Reading a nanobody interface on a BapA-like prefix domain from Acinetobacter

The surface covered by this nanobody is a leucine-rich patch on the biofilm-associated protein BapA-like prefix-like domain-containing protein from Acinetobacter. Short stretches of strand supply its greasy centre, and the loops around them add charged and polar side chains. A binder here has to cover the oily part while finding partners for the charges at its rim.

Target sequence: MANVKIVSKKTHEILLEGQKDSLTLLEPSVVLLQVDIKDVNRIEKDGRNVKVTLKSGEVIIISDFFDSNGSGDSSKNTLAFENGLCI

Starting nanobody sequence: QVQLVESGGGLVQTGGSLRLSCAASGRTSSIILLGWFRQAPGKEREFVSSIQWSSDQTFYANSVKGRFTISRDNAKNTVYLQMNSLKAEDTAVYYCAAKVTKSGPIRYAESYGYWGQGTQVTVSS

Predicted structure:
Amino acid sequence: MANVKIVSKKTHEILLEGQKDSLTLLEPSVVLLQVDIKDVNRIEKDGRNVKVTLKSGEVIIISDFFDSNGSGDSSKNTLAFENGLCI
Amino acid sequence: QVQLVESGGGLVQTGGSLRLSCAASGRTSSIILLGWFRQAPGKEREFVSSIQWSSDQTFYANSVKGRFTISRDNAKNTVYLQMNSLKAEDTAVYYCAAKVTKSGPIRYAESYGYWGQGTQVTVSS
Repeated sequence: MANVKIVSKKTHEILLEGQKDSLTLLEPSVVLLQVDIKDVNRIEKDGRNVKVTLKSGEVIIISDFFDSNGSGDSSKNTLAFENGLCI
Repeated sequence: QVQLVESGGGLVQTGGSLRLSCAASGRTSSIILLGWFRQAPGKEREFVSSIQWSSDQTFYANSVKGRFTISRDNAKNTVYLQMNSLKAEDTAVYYCAAKVTKSGPIRYAESYGYWGQGTQVTVSS
């Protein structure tokens, strides 16, 4: 599990926060994952989902991150790590 | 196409607890979120809590976090709101609401297309 904060891009409200290993995005959001990018092994697209695998072996699934049509990596959402880096 | 029936409201003392129920019927497979709004006299409806129909992902207003718990019974197509540590400020009509579209913010009443009749919760000292 990792500490996560989901912030609505439309309302700027925190929609959800806490220790999560799986979550689903229901509106355009910024996902703030409290993980240093140096601790990330890989970030993968899996259908519409993002799979973040940490060097510890922990996995965080962010569902419905990409647009539903699957063409390219189009998304209304943003994934951010500690140090403010990533898409 | 979705019908929602609330129950469980009532009168309770400050610090007490109540459990609200919302039974959904009709085209329940179209529901994305099922949850609760409340409206006190002279105020606009405000978001309280919702739960994703296809999972157990939950959302709460800041004013109720840690005191209210939303849960779902898939077999009964029913959502529950366990309200603990009730305060006078929680006095309101509580409405069950269903969001069946992916558009619109999940905390806005305008994003929800189906509504119950409401159940009164009154918290007295």

Both chains are numbered sequentially from their first residue, so the nanobody numbers do not follow an antibody scheme. Nothing here was tested at the bench: the structures are computed, and every effect on binding is a model's prediction.

In the starting design, CDR1 placed Leu33 against target Leu26. From CDR2, Gln52 also met Leu26, Phe59 covered Leu15, Leu16 and Leu26, and Gln57 lay on Leu16 and Thr24 while its side chain hydrogen-bonded to the backbone of Thr24. In CDR3, Pro105 rested on Lys10 and Thr11, Ile106 on Leu15 and Glu27, Arg107 on Leu15, and Tyr108 on Thr11. The backbone of Ile106 hydrogen-bonded to Glu27, and the side chain of Arg107 to the backbone of Ile14. Lys102 sat near target Arg48, a like charge. Each variant below was built on the parent sequence, meaning the best design so far; only a variant predicted to bind better replaced it.

The first variant combined Ile32 to Leu and Leu33 to Ile in CDR1 with Gly104 to His in CDR3. Its predicted affinity was far lower, and the starting design remained the parent. In that parent, Leu33 lay on target Leu26, while Ile32 and Gly104 only brushed Leu26 and Glu27. The model could not settle on how the variant docks, so its new contacts cannot be read. Bulk added at the tiny Gly104 may have been one problem, but the three replacements were not separated.

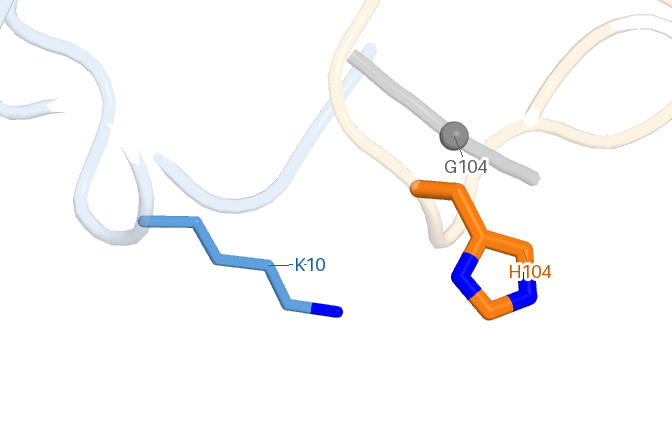
Gly104 to His near target Lys10, with the old side chain in gray, the new one in orange and the target residue in blue. Only one of the repeated predictions is pictured each time, with dashes for its possible hydrogen bonds; some don't hold up in repeat predictions, and the text doesn't count them.

The next variant carried Leu33 to Trp in CDR1, with Arg107 to His and Tyr108 to His in CDR3. It was predicted to bind far worse than the parent sequence. The parent used Leu33 against Leu26, Arg107 against Leu15 and the Ile14 backbone, and Tyr108 against Thr11. No trustworthy arrangement emerged for the replacements. Tryptophan is much larger than leucine and may have crowded the site, though either histidine could share the blame.

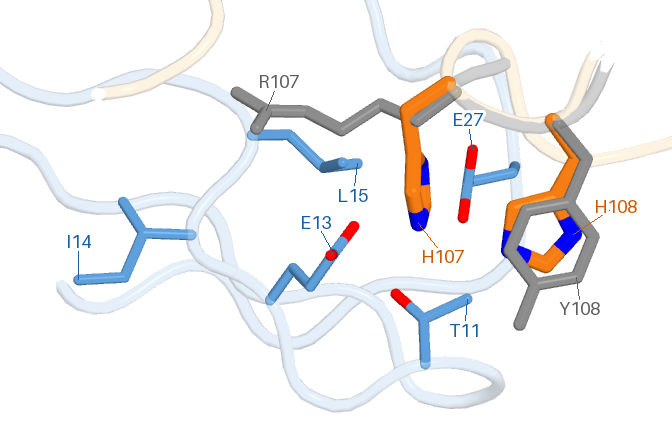
Arg107 to His and Tyr108 to His, laid onto the earlier design's pose, with target Thr11, Glu13, Ile14, Leu15 and Glu27.

Leu33 to Tyr was then made alone. Predicted affinity fell far below the parent's, and this time a single replacement accounted for the drop. Leu33 had offered a compact, greasy side chain to target Leu26. Tyrosine is bulkier and carries a polar hydroxyl, which probably suits that leucine contact less well; the docking was again too uncertain to show where it went.

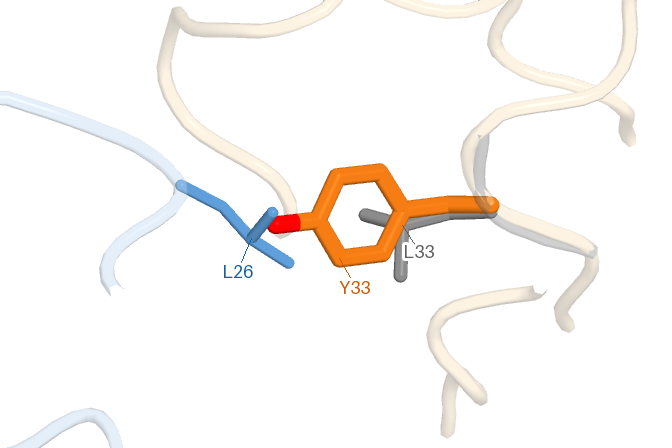
Leu33 to Tyr, laid onto the earlier design's pose, with target Leu26.

In CDR3, Pro105 to Gly was also tested singly. The variant was predicted to bind far worse. Pro105 had rested on target Lys10 and Thr11, and glycine has no side chain to cover them. It also makes a loop more flexible, so lost contact and lost stiffness are both plausible reasons, but the model gave no dependable pose with which to tell them apart.

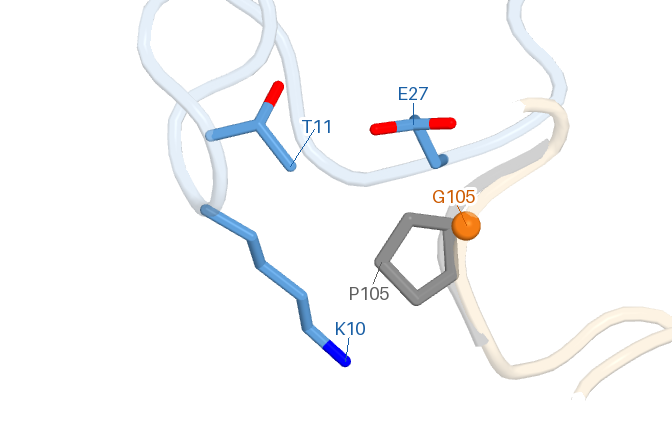
Pro105 to Gly, laid onto the earlier design's pose, with target Lys10, Thr11 and Glu27.

Another variant joined Phe59 to Leu in CDR2 with Ile106 to Thr and Tyr108 to Phe in CDR3. Again, predicted affinity was far lower. Phe59 had spread over Leu15, Leu16 and Leu26, Ile106 had touched Leu15 and Glu27, and Tyr108 had met Thr11. Leucine covers less area than phenylalanine, and threonine is more polar than isoleucine, so the greasy contact may have weakened. Which replacement mattered most is unknown, and the new pose was unreliable.

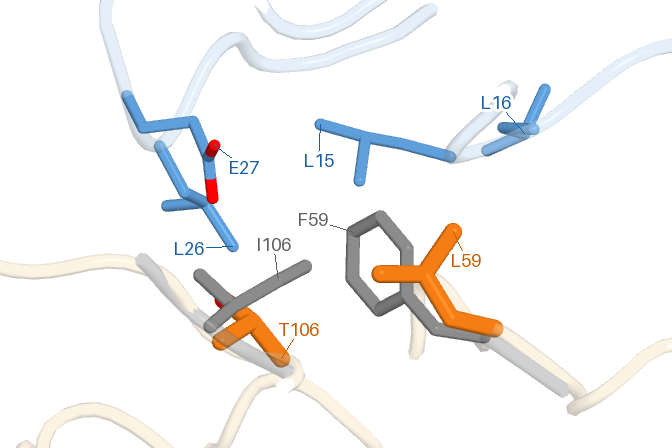
Phe59 to Leu and Ile106 to Thr, laid onto the earlier design's pose, with target Leu15, Leu16, Leu26 and Glu27.

The same three positions changed again: Phe59 to Ile, Ile106 to Ser and Tyr108 to Gln. The model expected far worse binding than for the parent sequence. The contacts at stake were those just described, across the target leucines, Glu27 and Thr11. All three new side chains are smaller or more polar than the old ones, a likely handicap on an oily patch. The variant's docking could not be pinned down, so the loss cannot be divided among them.

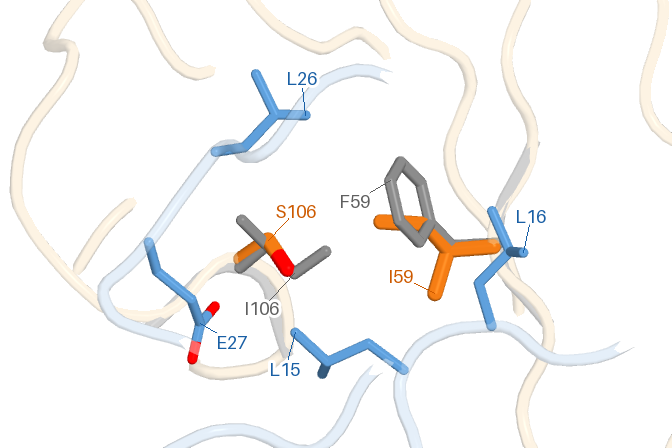
Phe59 to Ile and Ile106 to Ser, laid onto the earlier design's pose, with target Leu15, Leu16, Leu26 and Glu27.

The following variant kept Phe59 and combined Gln52 to Leu in CDR2 with Ile106 to Ser and Tyr108 to Gln. Its predicted affinity was essentially unchanged, so the parent stayed in place. Leu52 held the contact with Leu26 and added one with Thr24. Ser106 kept the backbone hydrogen bond to Glu27 and gained another through its side chain, but lost the contact with Leu15; Gln108 scarcely reached Thr11. Gains and losses may have cancelled.

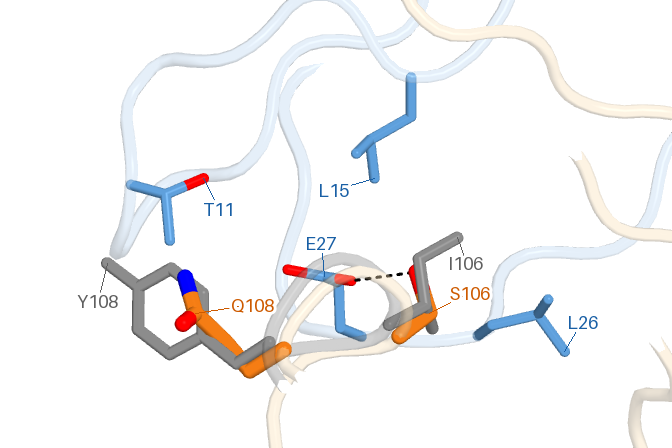
Ile106 to Ser and Tyr108 to Gln, with target Thr11, Leu15, Leu26 and Glu27.

Arg107 to Leu was made by itself in CDR3. It was predicted to bind far worse. The arginine side chain had hydrogen-bonded to the backbone of Ile14 and rested on Leu15. Leucine could still suit Leu15 but cannot form that hydrogen bond, which may explain the drop in this parent. No reliable pose was available to confirm it.

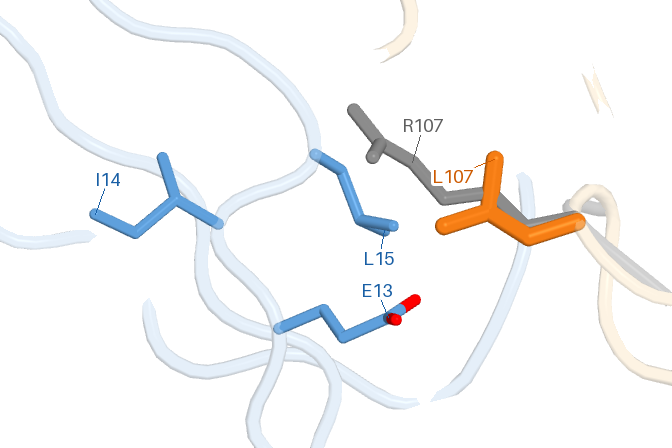
Arg107 to Leu, laid onto the earlier design's pose, with target Glu13, Ile14 and Leu15.

Phe59 to Met in CDR2 was next combined with Gly104 to Tyr and Arg107 to Ser in CDR3. Predicted affinity was far lower than the parent's. Phe59 had covered three target leucines, Gly104 had only grazed Glu27, and Arg107 had joined Leu15 and the Ile14 backbone. Serine is too short to replace arginine's reach, one possible cause among three. The variant's placement remained unclear.

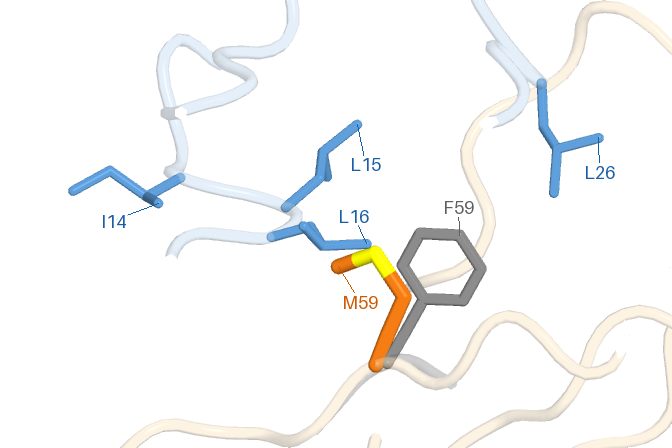
Phe59 to Met, laid onto the earlier design's pose, with target Ile14, Leu15, Leu16 and Leu26.

A pair followed: Phe59 to His in CDR2 and Ile106 to Val in CDR3. The prediction was again far worse binding. Histidine is aromatic but smaller and more polar than phenylalanine, so it may suit Leu15, Leu16 and Leu26 poorly. Valine is a milder change from the Ile106 that touched Leu15 and Glu27. The pair was not split, and its docking was not resolved.

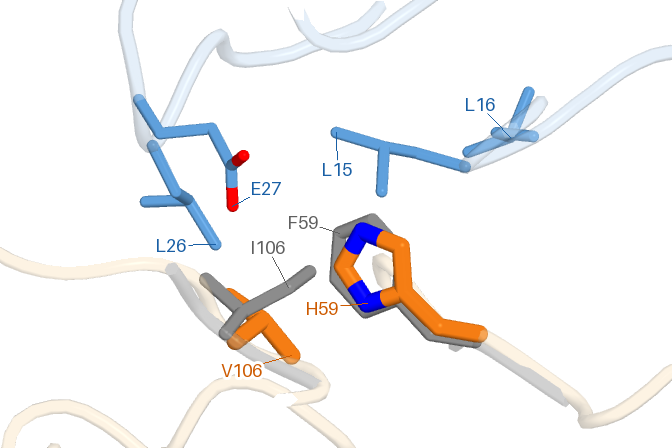
Phe59 to His and Ile106 to Val, laid onto the earlier design's pose, with target Leu15, Leu16, Leu26 and Glu27.

Pro105 to Phe tested a large aromatic side chain where the parent sequence had a compact one. Predicted affinity was far lower. Pro105 had sat on Lys10 and Thr11, and phenylalanine may simply be too bulky for the space it left. Its own contacts could not be read with confidence.

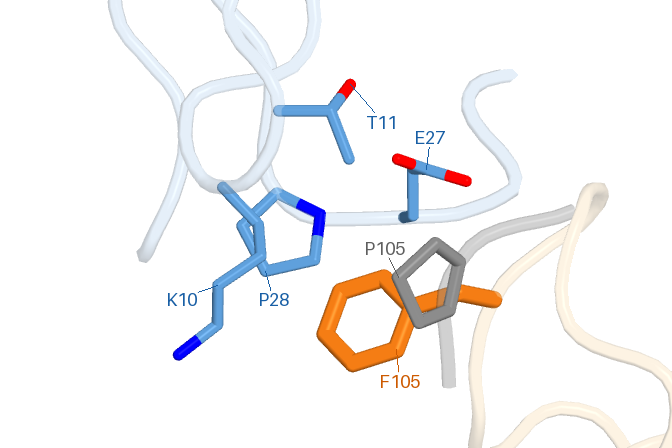
Pro105 to Phe, with target Lys10, Thr11, Glu27 and Pro28.

Pro105 to Leu put a flexible, greasy side chain at the same spot. This variant was predicted to bind worse, a plain loss but a smaller one than with glycine or phenylalanine. Leucine lacks proline's rigid ring, which may have helped hold the loop against Lys10 and Thr11. Here too, the model left the new pose in doubt.

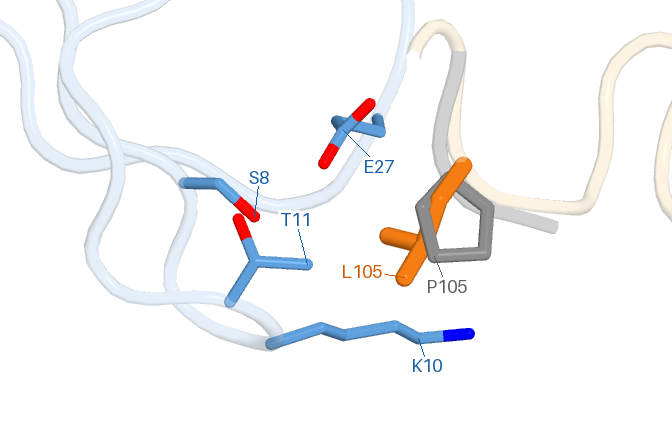
Pro105 to Leu, laid onto the earlier design's pose, with target Ser8, Lys10, Thr11 and Glu27.

Gln52 to Leu then appeared without companions. It was predicted to bind far better and became the new parent sequence. Gln52 had touched only Leu26; Leu52 reached both Thr24 and Leu26, while the unchanged Ile106 also came to rest on Leu26. A greasy side chain probably suits this oily neighbourhood better than a polar one. Set beside the earlier variant with Ser106 and Gln108, the result suggests that those two together had offset the gain.

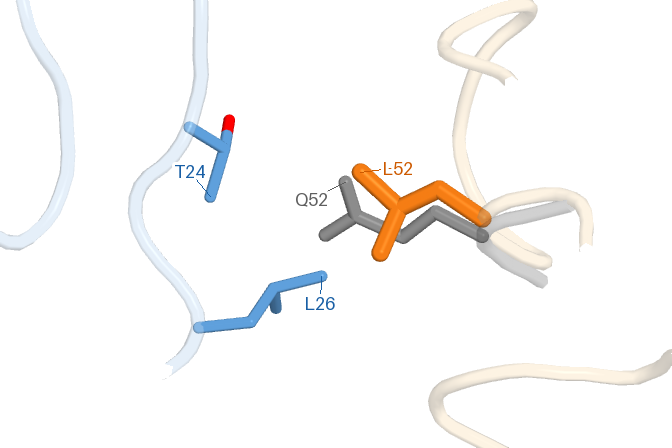
Gln52 to Leu, with target Thr24 and Leu26.

On this new parent, Leu33 to Pro, Leu52 to Ser and Arg107 to Lys were combined. Predicted affinity was far lower. Leu33 had met Leu26, Leu52 had met Thr24 and Leu26, and Arg107 now formed a salt bridge with Glu13 besides its contacts with Leu15 and the Ile14 backbone. Lysine keeps the positive charge, but serine gives up greasy surface at position 52, a likely part of the loss. The contacts of the combined variant were not dependable.

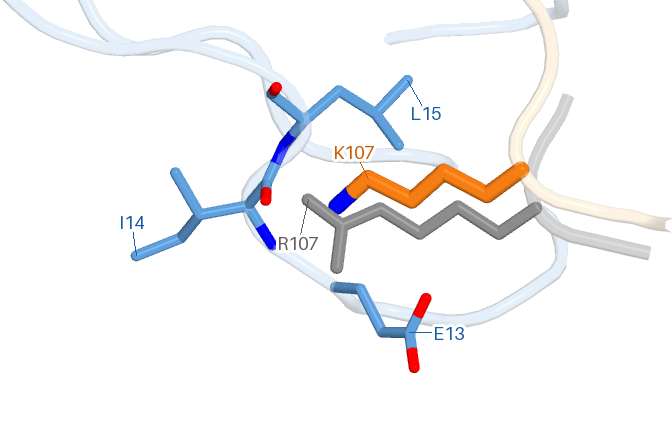
Arg107 to Lys, laid onto the earlier design's pose, with target Glu13, Ile14 and Leu15.

Two neighbours in CDR3 changed next, Lys102 to Arg and Ser103 to Glu. The variant was predicted to bind better, and both replacements passed into the parent sequence. Lys102 had paired with target Asp64 despite the nearby like charge of Arg48. Arg102 kept both relationships and added a side-chain hydrogen bond to the backbone of Leu25, which may have helped. Neither Ser103 nor Glu103 held a steady contact, and Pro105 lost its touch on Lys10. The two effects remain unseparated.

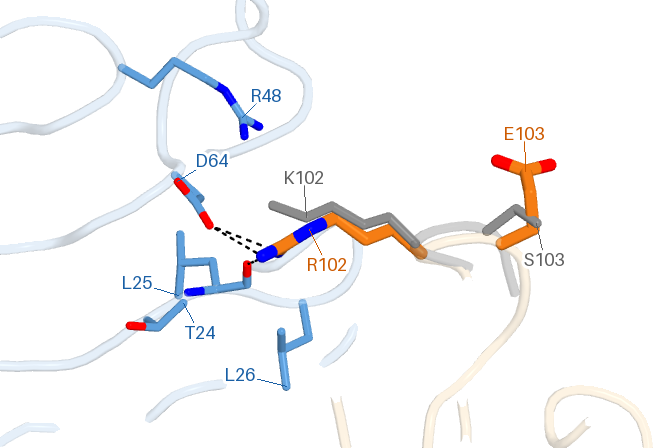
Lys102 to Arg and Ser103 to Glu, with target Thr24, Leu25, Leu26, Arg48 and Asp64.

Pro105 to Ile and Tyr108 to Gln were then paired in CDR3. The prediction was worse binding, so neither was kept. Ile105 exchanged the contact with Thr11 for Lys10 and Glu27, while Gln108 lost Tyr108's hold on Thr11. Nearby, Arg107 gained contact with Glu13 but Ile106 left Leu15. The lost greasy contact at Leu15 may have outweighed the gains; the pair does not show which replacement caused it.

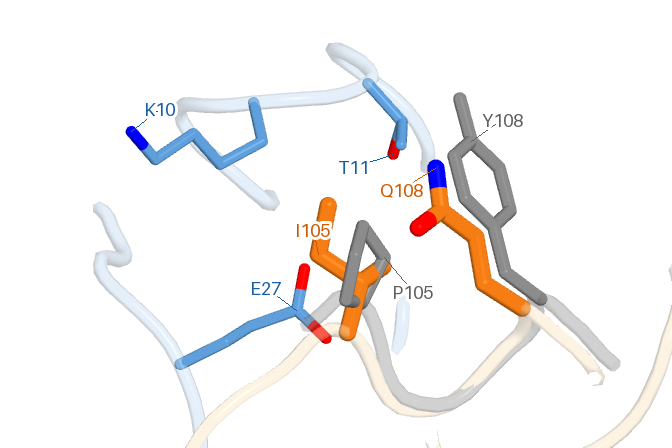
Pro105 to Ile and Tyr108 to Gln, with target Lys10, Thr11 and Glu27.

Arg102 to Gly was a single replacement in CDR3. Predicted affinity dropped far below the parent's. Arg102 had reached Asp64 and the Leu25 backbone; glycine offers neither charge nor side chain. The modelled binder also moved to a different pose, where Gly102 lay only loosely near target Glu82, Asn83, Gly84 and Leu85. Loss of the charged anchor may have allowed that shift.

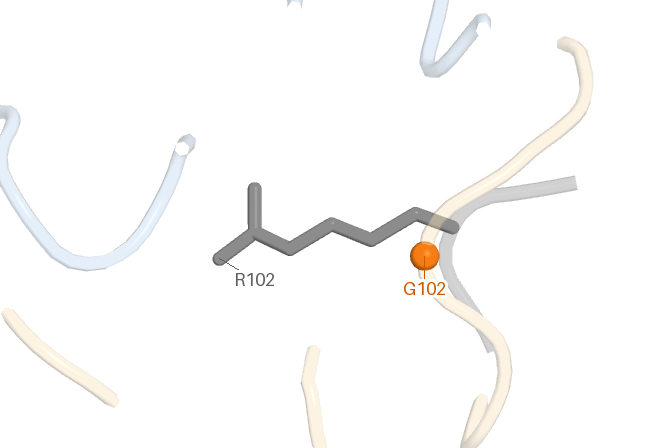
Arg102 to Gly, with the old binder laid onto the new pose and no target residue close enough to be drawn.

Another variant brought together Lys99 to Leu, Arg107 to Leu and Tyr108 to His, all in CDR3. It was predicted to bind better than the parent sequence, and all three replacements were retained. Leu107 gave up the salt bridge to Glu13 and the hydrogen bond to the Ile14 backbone but rested on Glu13 and Leu15. His108 left Thr11 and hydrogen-bonded to Glu13, perhaps making up for some of the lost polar contact. Position 99 had no steady contact before or after, so its part is unexplained.

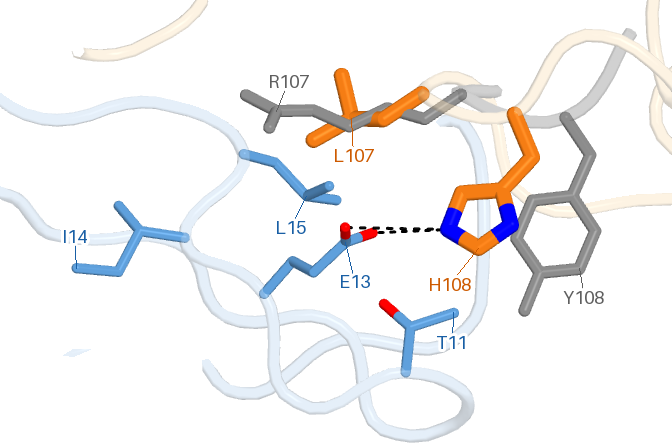
Arg107 to Leu and Tyr108 to His, with target Thr11, Glu13, Ile14 and Leu15.

That variant was the best design overall, with a confidently modelled interface and predicted affinity far higher than the starting design's. It carries Leu52, Leu99, Arg102, Glu103, Leu107 and His108.

Final nanobody sequence: QVQLVESGGGLVQTGGSLRLSCAASGRTSSIILLGWFRQAPGKEREFVSSILWSSDQTFYANSVKGRFTISRDNAKNTVYLQMNSLKAEDTAVYYCAALVTREGPILHAESYGYWGQGTQVTVSS

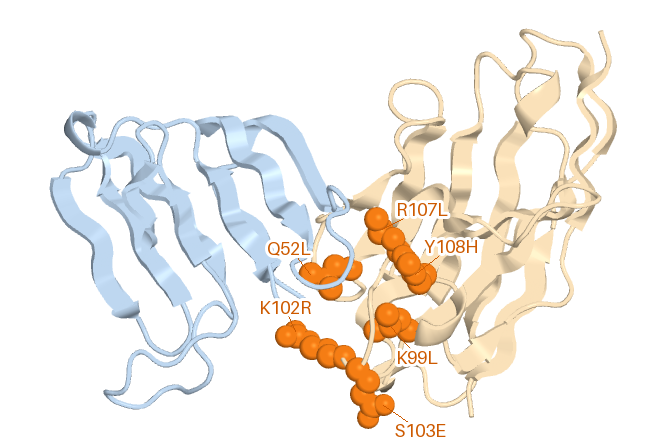
The whole final complex, with the target in pale blue, the binder in pale orange and the side chains that differ from the start shown as orange spheres.

What this target wants, as far as the predictions go, is a greasy centre with a few well-placed polar contacts. Leu33, Leu52, Phe59 and Ile106 of the binder cover the leucine patch. The clearest lesson is at position 52, where leucine alone was strongly favored over glutamine. Leucine is also favored at 33: tyrosine alone was predicted far worse, and isoleucine, tryptophan and proline did no better in combinations. Keeping Phe59 and Ile106 is sensible, but their replacements always came with others, so the evidence there is weaker. Gln57 was never varied; its contacts with the strand residues are a reason to leave it alone, not proof that it is essential.

At the rim, the predictions favor a positive side chain at 102 facing target Asp64. Arginine did well there alongside Glu103, while glycine was strongly disfavored. Proline is the safest choice at 105, since glycine, phenylalanine and leucine each lowered predicted affinity alone, as did isoleucine with a partner. Positions 107 and 108 should be judged together: Leu107 alone was predicted far worse in the starting design, yet Leu107 with His108 and Leu99 was favored later. Above all, avoid polar replacements over the leucines, bulk at 33 or 105, and removal of the charge at 102.